# Shaping a minibinder against sigma factor SigS

A tryptophan lies near each end of a long helical stretch of this site, with hydrophobic side chains and arginines between them. The target is the RNA polymerase sigma factor SigS from Armatimonadota, and the binder is a helical protein of 74 residues.

Target sequence: MKAALRGCPDSCTQQKLIEAIEQRIERMAAYFGRISGVEADDLRQEAWVAVLETLPRLDMRIGNPEQHLLQRARWRILDTIRAHWRAHTVSIPEGCLEAPSFDPTEIFDLIALMELLSPLQQRILRALLEGYTAREVAEILGCSPANVAYHVRRIREAYKSLEAESLAAIDTEQGQNSP

Starting binder: MPTREELREMMRELIKEAKEAAEKANPEQRYELAMIALFAFELGQDDDISNEELLDQYKELKKRVEEIERKINS

Predicted complex (target, then binder):
Amino acid sequence: MKAALRGCPDSCTQQKLIEAIEQRIERMAAYFGRISGVEADDLRQEAWVAVLETLPRLDMRIGNPEQHLLQRARWRILDTIRAHWRAHTVSIPEGCLEAPSFDPTEIFDLIALMELLSPLQQRILRALLEGYTAREVAEILGCSPANVAYHVRRIREAYKSLEAESLAAIDTEQGQNSP
Amino acid sequence: MPTREELREMMRELIKEAKEAAEKANPEQRYELAMIALFAFELGQDDDISNEELLDQYKELKKRVEEIERKINS
């Protein structure tokens, strides 16, 4: 059986992969919990289920194995969020008595911002959203902190441009409801 | 079979469609459309997924967006 799973990691390699992604899984679950309103502990548990299911069958010869595991975790987190929404565990209509802590508009705004960015800037923003510091991002990317700071400034400029467009659209729709 | 770049463009178009539909959607529909857009965006950025799997995921997401659009317009 050992030669029949060519490209699959042995137990030592699996343990190294788990250790390499553990902090990313924690930060990813926290991020998605914050934007979705689903408990981060639930998302973390589901992410680890997906990682552990994938790990023994992972083909180490294809792509980056850490990124593959993280993408599986991300998909499981997103599926978990979708399942909670479908179960209507929390209904958050606009105009409810309490201001909702969750707003789907943030998801669309994030996507719109990402689409204005270069691939490198997208990686930088994603890492920052997952809770990494700019110094940690520089280390991950293998570049200088000054290079990261430059790109963060460009990202901020893109966000301000997008925000100005959104405020114009919001004023048209929401001017009648704003005090 | 579309190329990877064509599949990415299809995902971007799907995101645009979901956003436009969300402007007319009730809160439940708006949340689902936002999650579909996030899925499509994440899939378009995944370098490790095969083109066949990416196309299959696109079709599933596109079908769901169309179902929601029909409910909005009915």

Every structure here is a prediction, and every effect on binding is computed from those models rather than measured. Each design makes substitutions in the incumbent, the best binder so far, and is compared with it.

## Design 1

Q: Should I prioritize Glu42→Arg when choosing which binders to make?

A: No, predicted binding falls sharply, and the starting binder stays. Glu42, on the binder's second helix, forms a salt bridge with target Arg126. Arginine would replace that attraction with repulsion, a plausible cause, although the variant's placement is too uncertain to read contacts from.

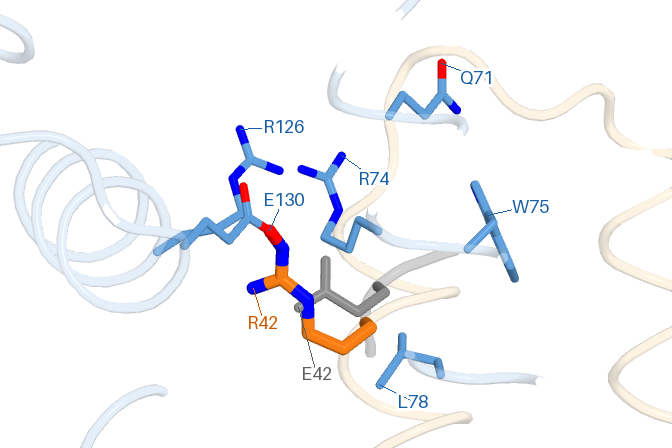
Glu42→Arg, with the old side chain gray, the new one orange, and target residues including Arg74 and Arg126 blue. The close-ups each come from a single predicted structure, whose polar contacts are dashed; the text goes by what most predictions agree on, which may be fewer bonds.

## Design 2

Q: Could Met35→Ile boost affinity for the target?

A: Yes, predicted binding improves, and this becomes the incumbent. Methionine at this second-helix position touches target Ile81; isoleucine keeps that contact and adds target Arg82. Binder Arg64 also meets target Arg86. The branched side chain may sit more snugly against the target helix than flexible methionine.

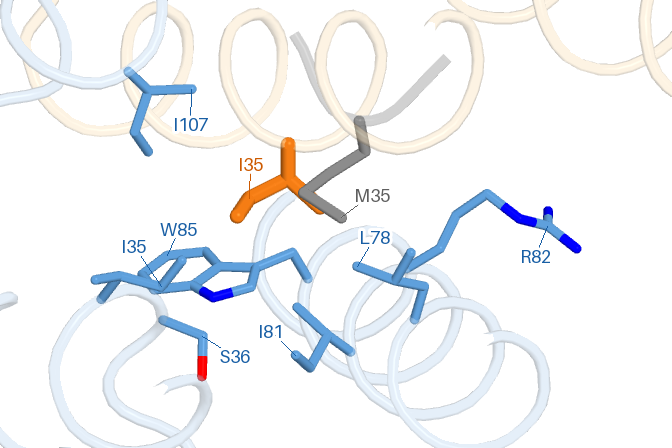
Met35→Ile beside target Ile81, Arg82 and Trp85.

## Design 3

Q: Is Asp46→Met together with Ile49→Pro a favourable change?

A: Yes, it is predicted to be favourable, and both loop substitutions carry forward. Binder Met46 still lies against target Gln71 and Trp75 but lacks aspartate's hydrogen bond to Gln71. Pro49 gives up isoleucine's contact with Trp75. Meanwhile, binder Asp48 gains a salt bridge to target Arg72. Proline may reshape the loop helpfully, but the pairing hides each substitution's share.

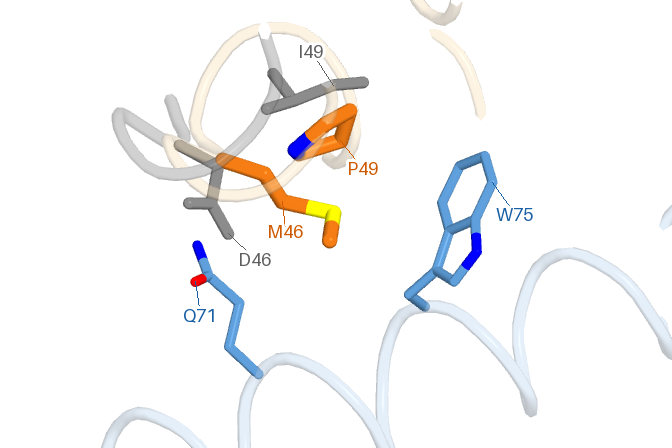
Asp46→Met and Ile49→Pro with target Gln71 and Trp75.

## Design 4

Q: Do Arg30→Pro and Ala34→Leu strengthen the binder's hold?

A: No, modelled binding gets much weaker, and both are dropped. In the incumbent's second helix, Arg30 touches target Pro104, while Ala34 nestles against target Pro104, Ile107 and Phe108. No reliable arrangement emerges for the variant. Proline could disturb the helix and leucine could crowd the interface; either might be responsible.

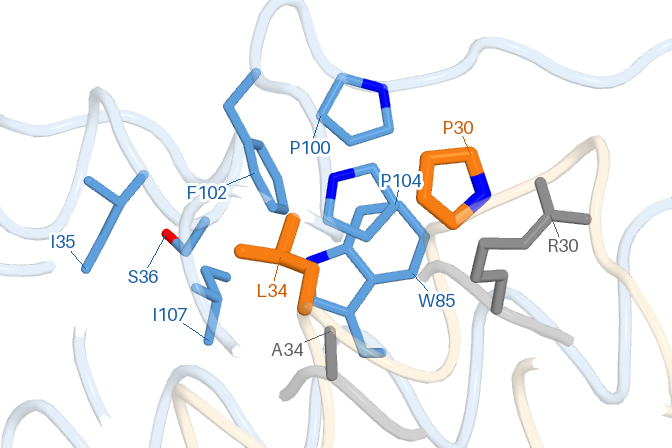
Arg30→Pro and Ala34→Leu, laid onto the earlier pose, near target Pro104 and Ile107.

## Design 5

Q: Does the Ala34→Ile variant bind less well than the incumbent?

A: Yes, it is predicted to bind less well, so alanine stays. Isoleucine keeps alanine's partners and adds target Trp85 and Thr105, but the binder shifts, and its Tyr31 loses target Pro100 and Phe102. Extra bulk here seems to cost good packing nearby.

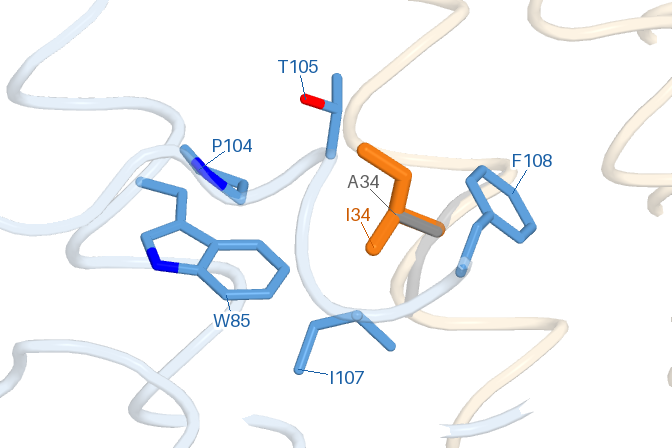
Ala34→Ile near target Trp85, Pro104 and Phe108, with the old binder laid onto the new pose.

## Design 6

Q: Does Ala34→Arg deserve priority?

A: No, set it aside; computed binding drops steeply. Arginine forms a salt bridge with target Glu106 and still touches Phe108, but leaves Pro104 and Ile107. Binder Tyr31 again loses target Pro100 and Phe102. The new charge pair apparently cannot replace a small residue's close fit.

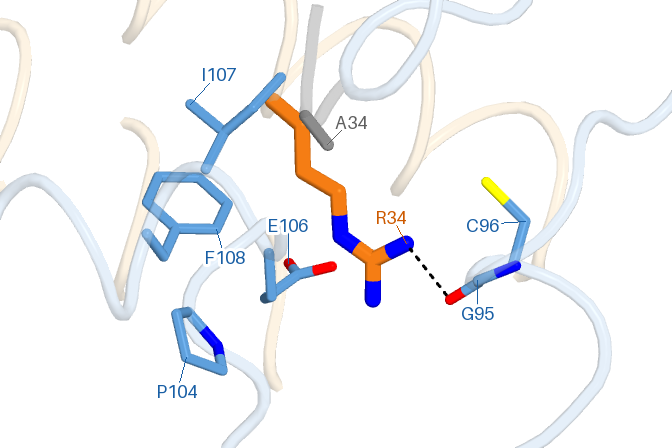
Ala34→Arg with target Pro104, Glu106, Ile107 and Phe108.

## Design 7

Q: Could Ala18→Tyr with Ile35→Leu boost affinity?

A: No, the pair is expected to reduce it greatly, and neither is kept. Position 18, on the binder's first helix, only grazes target Phe108 before and after. Leu35 retains target Ile81 and Trp85 but loses Arg82, and binder Met46 parts from target Gln71. These modest changes do not readily explain so large a fall.

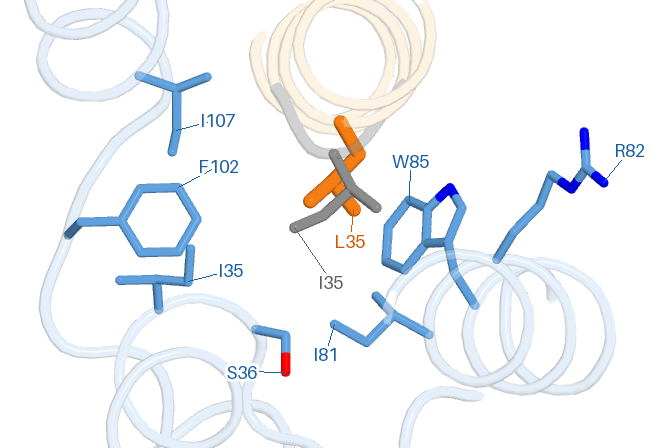
Ile35→Leu beside target Ile81, Arg82 and Trp85.

## Design 8

Q: Would you call Ile35→Phe with Met46→Asp favourable for binding?

A: Yes, the prediction is favourable, and this is the new incumbent. Where isoleucine touches target Ile81, Arg82 and Trp85, phenylalanine reaches into a largely hydrophobic pocket formed by the target's Ile35, Ser36, Leu78, Ile81 and Ile107. Binder Asp46 restores the hydrogen bond to target Gln71. The ring plausibly fills the pocket better, though this design alone cannot separate the two effects.

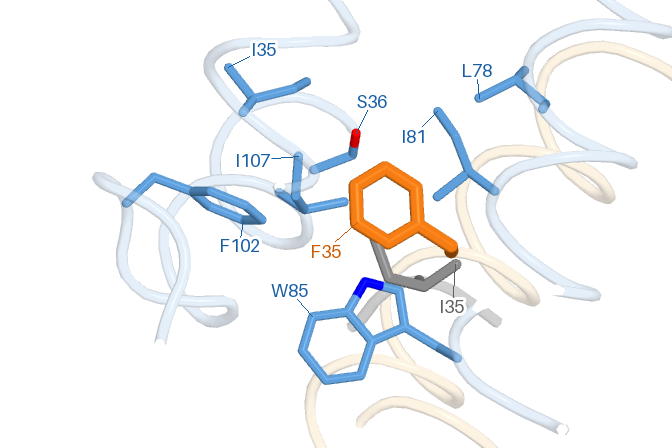
Binder Ile35→Phe among target Ile35, Ser36, Leu78, Ile81 and Ile107.

## Design 9

Q: Does Leu38→Gly tighten the binder's grip?

A: No, predicted binding is far weaker, so leucine remains. From the second helix, Leu38 reaches target Leu78, Ile107 and Ile111, whereas glycine scarcely brushes the isoleucines. Removing the side chain probably leaves a hydrophobic cavity and may also loosen the helix.

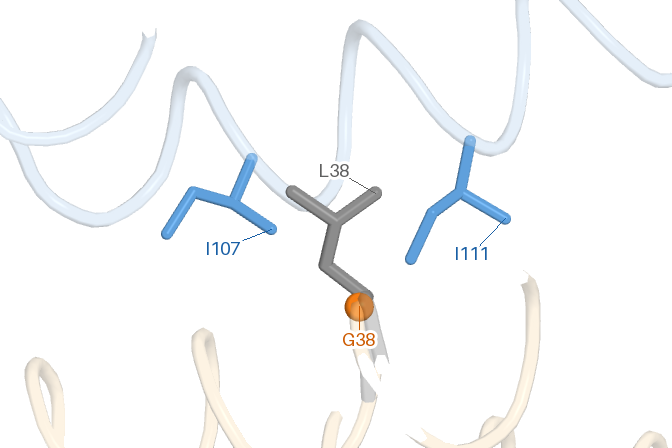
Leu38→Gly near target Ile107 and Ile111, with the old binder laid onto the new pose.

## Design 10

Q: Does the Arg30→Lys variant bind less well than the incumbent?

A: No, it binds about as well in the model, and the incumbent stands. Both side chains rest on target Pro104, though binder Glu28 loses target Thr89. Being long and positively charged, lysine can presumably do much the same job as arginine.

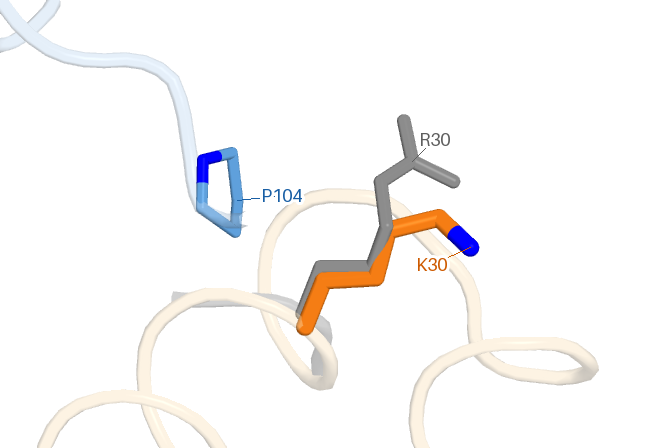
Arg30→Lys beside target Pro104.

## Design 11

Q: Should I prioritize Phe35→Met with Phe39→Val?

A: No, expected binding falls a long way, and both are discarded. Met35 keeps only target Ile81 from the pocket. One helical turn along, Val39 retains target Leu78 but loses phenylalanine's contacts with Trp75 and Asp79. Losing both rings thins the hydrophobic packing, although their separate costs are unclear here.

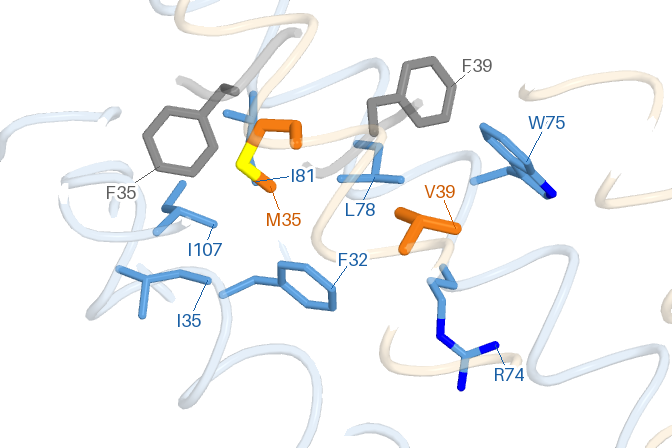
Phe35→Met and Phe39→Val with target Trp75, Leu78 and Ile81.

## Design 12

Q: Could Leu33→Pro with Leu61→Ala raise affinity?

A: No, predicted affinity is much lower, and both leucines stay. Binder position 33 hardly meets target Phe108 in either form. On the third helix, Leu61 touches target Arg82, while Ala61 meets Trp75 in a shifted complex. Binder Tyr31 loses its hydrogen bond to the backbone of target Phe102. Proline may distort the second helix, but it is not tested alone.

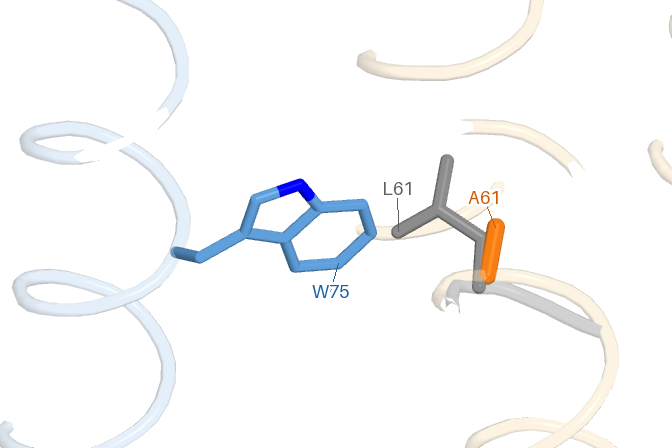
Leu61→Ala near target Trp75, with the old binder laid onto the new pose.

## Design 13

Q: Is Phe35→Met on its own a favourable change?

A: No, it is computed to be strongly unfavourable, and phenylalanine stays. Methionine keeps the target's Ile35 and Ser36 and adds Trp85, but loses Leu78, Ile81 and Ile107. This isolates the value of binder Phe35, whose broad, rigid ring appears to span the pocket as a slender chain cannot.

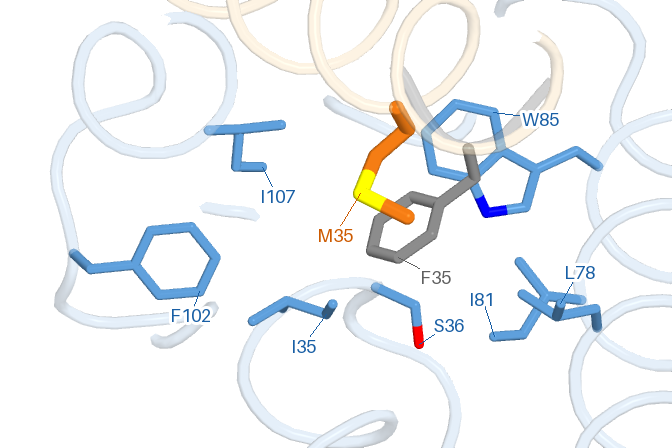
Phe35→Met among target Ile35, Ser36, Leu78, Ile81 and Ile107.

## Design 14

Q: Do Phe39→Leu and Pro49→Val strengthen the hold on the target?

A: No, modelled binding stays roughly level, and neither is adopted. Leu39 keeps target Trp75 but loses Leu78 and Asp79. Pro49 touches Trp75 in this incumbent, while valine has no consistent partner. The binder shifts, bringing its Ile15 and Ala18 against target Ile111 and Phe108 respectively, which may offset the losses.

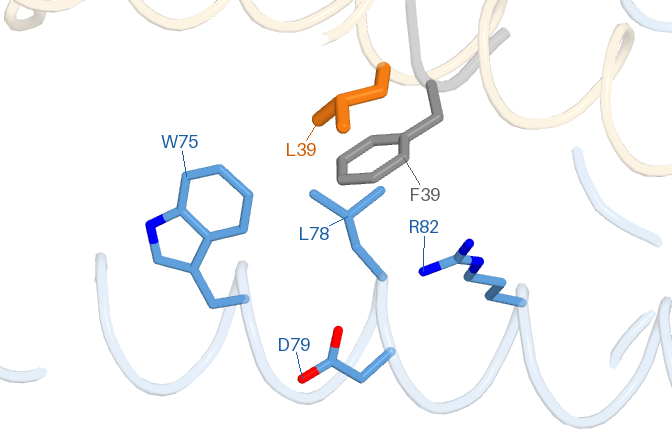
Phe39→Leu with target Trp75, Leu78, Asp79 and Arg82.

## Design 15

Q: Does the variant with Leu38→Ile and Asp48→Met bind less well than the incumbent?

A: Yes, far less well by prediction, so it is dropped. Ile38 keeps target Ile107 but trades Leu78 and Ile111 for the target's Ile35. In the binder's loop, Met48 loses aspartate's hydrogen bond to target His68 and only skims Gln71. The whole binder moves; altered branching, the lost polar contact or both could be responsible.

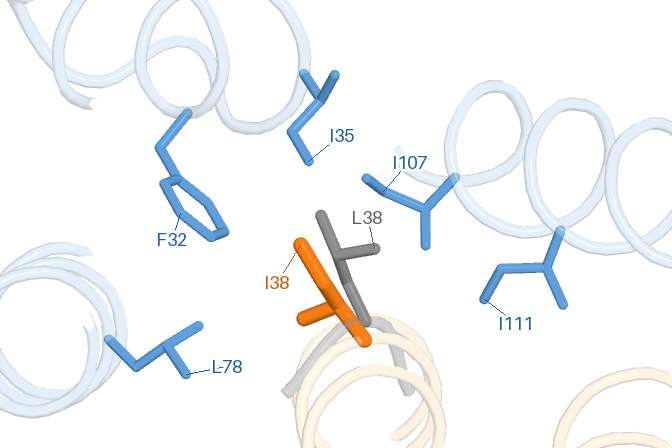
Leu38→Ile among target Ile35, Leu78, Ile107 and Ile111.

## Design 16

Q: Is there reason to prioritize Leu43→Ala with Asp48→Glu?

A: None in particular; predicted binding is about unchanged, and the incumbent stays. Ala43, late in the second helix, gives up target Trp75. Glu48 exchanges the hydrogen bond to target His68 for contact with Gln71. As the binder resettles, its Glu32 gains a salt bridge to target Arg82, perhaps compensating.

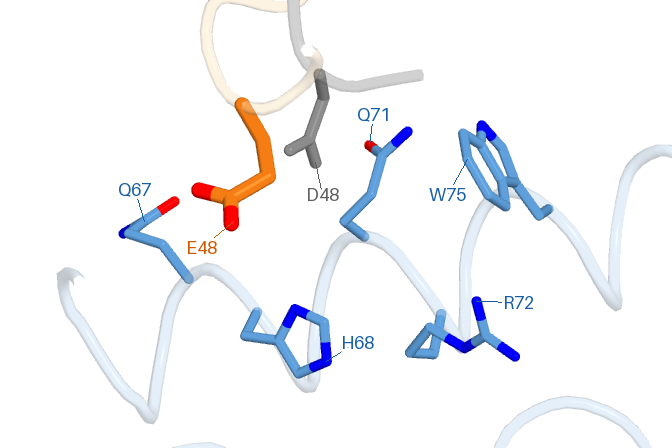
Asp48→Glu near target His68, Gln71 and Arg72.

## Design 17

Q: Could Glu28→Lys with Phe35→Met boost binding?

A: No, computed binding is greatly reduced, and neither carries forward. Early in the second helix, Glu28 touches target Thr89, whereas lysine only brushes Ile92. Met35 holds the target's Ile35 and Ser36 but misses the rest of the pocket. Since Phe35→Met is costly alone, the charge reversal need not be at fault.

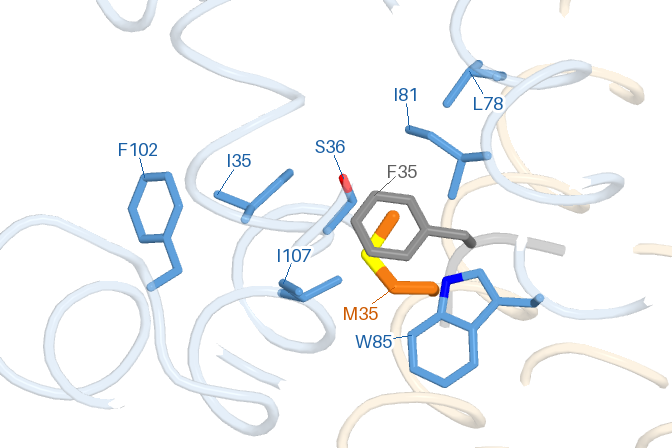
Phe35→Met with target Ile35, Ser36, Leu78 and Ile81.

## Design 18

Q: Could you say whether Ala34→Val favours binding?

A: It is predicted to be unfavourable, and alanine is retained. Like isoleucine, valine adds target Trp85 and Thr105 to alanine's partners while displacing the binder. Binder Tyr31 loses target Pro100 and its hydrogen bond to Phe102. Even this small enlargement seems too much for the space.

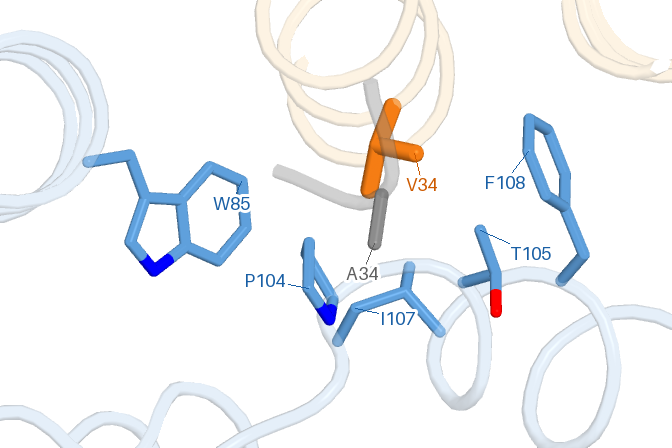
Ala34→Val beside target Trp85, Pro104, Thr105, Ile107 and Phe108.

## What this target wants

The overall best is design 8, predicted to bind far better than the start, with a confidently modelled interface. Its net substitutions are Met35→Phe and Ile49→Pro.

Final binder: MPTREELREMMRELIKEAKEAAEKANPEQRYELAFIALFAFELGQDDDPSNEELLDQYKELKKRVEEIERKINS

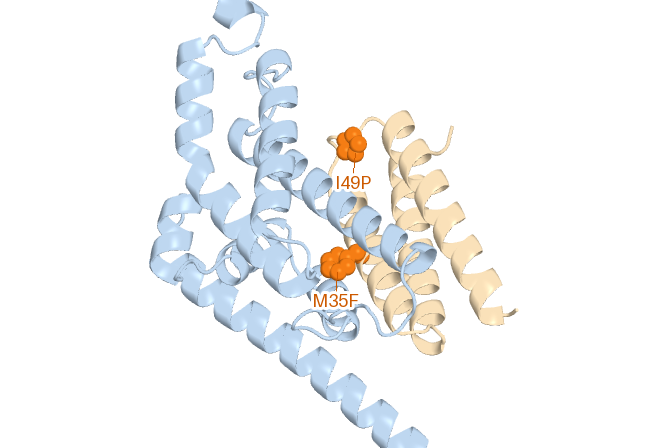
The final complex, with the target pale blue, the binder pale orange, and side chains that differ from the start as orange spheres.

The predictions favour an interface carried by the binder's second helix: a small alanine at 34 against target Pro104, Ile107 and Phe108, a phenylalanine at 35 in the pocket by target Leu78 and Ile81, and a leucine at 38 reaching target Leu78, Ile107 and Ile111. Beside this core, they favour glutamate at 42, paired with target Arg74 and Arg126. Binder Tyr31 bonds to the backbone of target Phe102, though that bond can be lost without a net penalty.

The edges look more forgiving. Lysine at binder position 30 is about neutral, as are the pairs Leu39 with Val49 and Ala43 with Glu48. The predictions argue against enlarging Ala34, replacing Phe35 with methionine, removing the side chain of Leu38 or reversing the charge at 42. Prolines in the second helix and isoleucine at 38 also look risky, although each appears only alongside another substitution.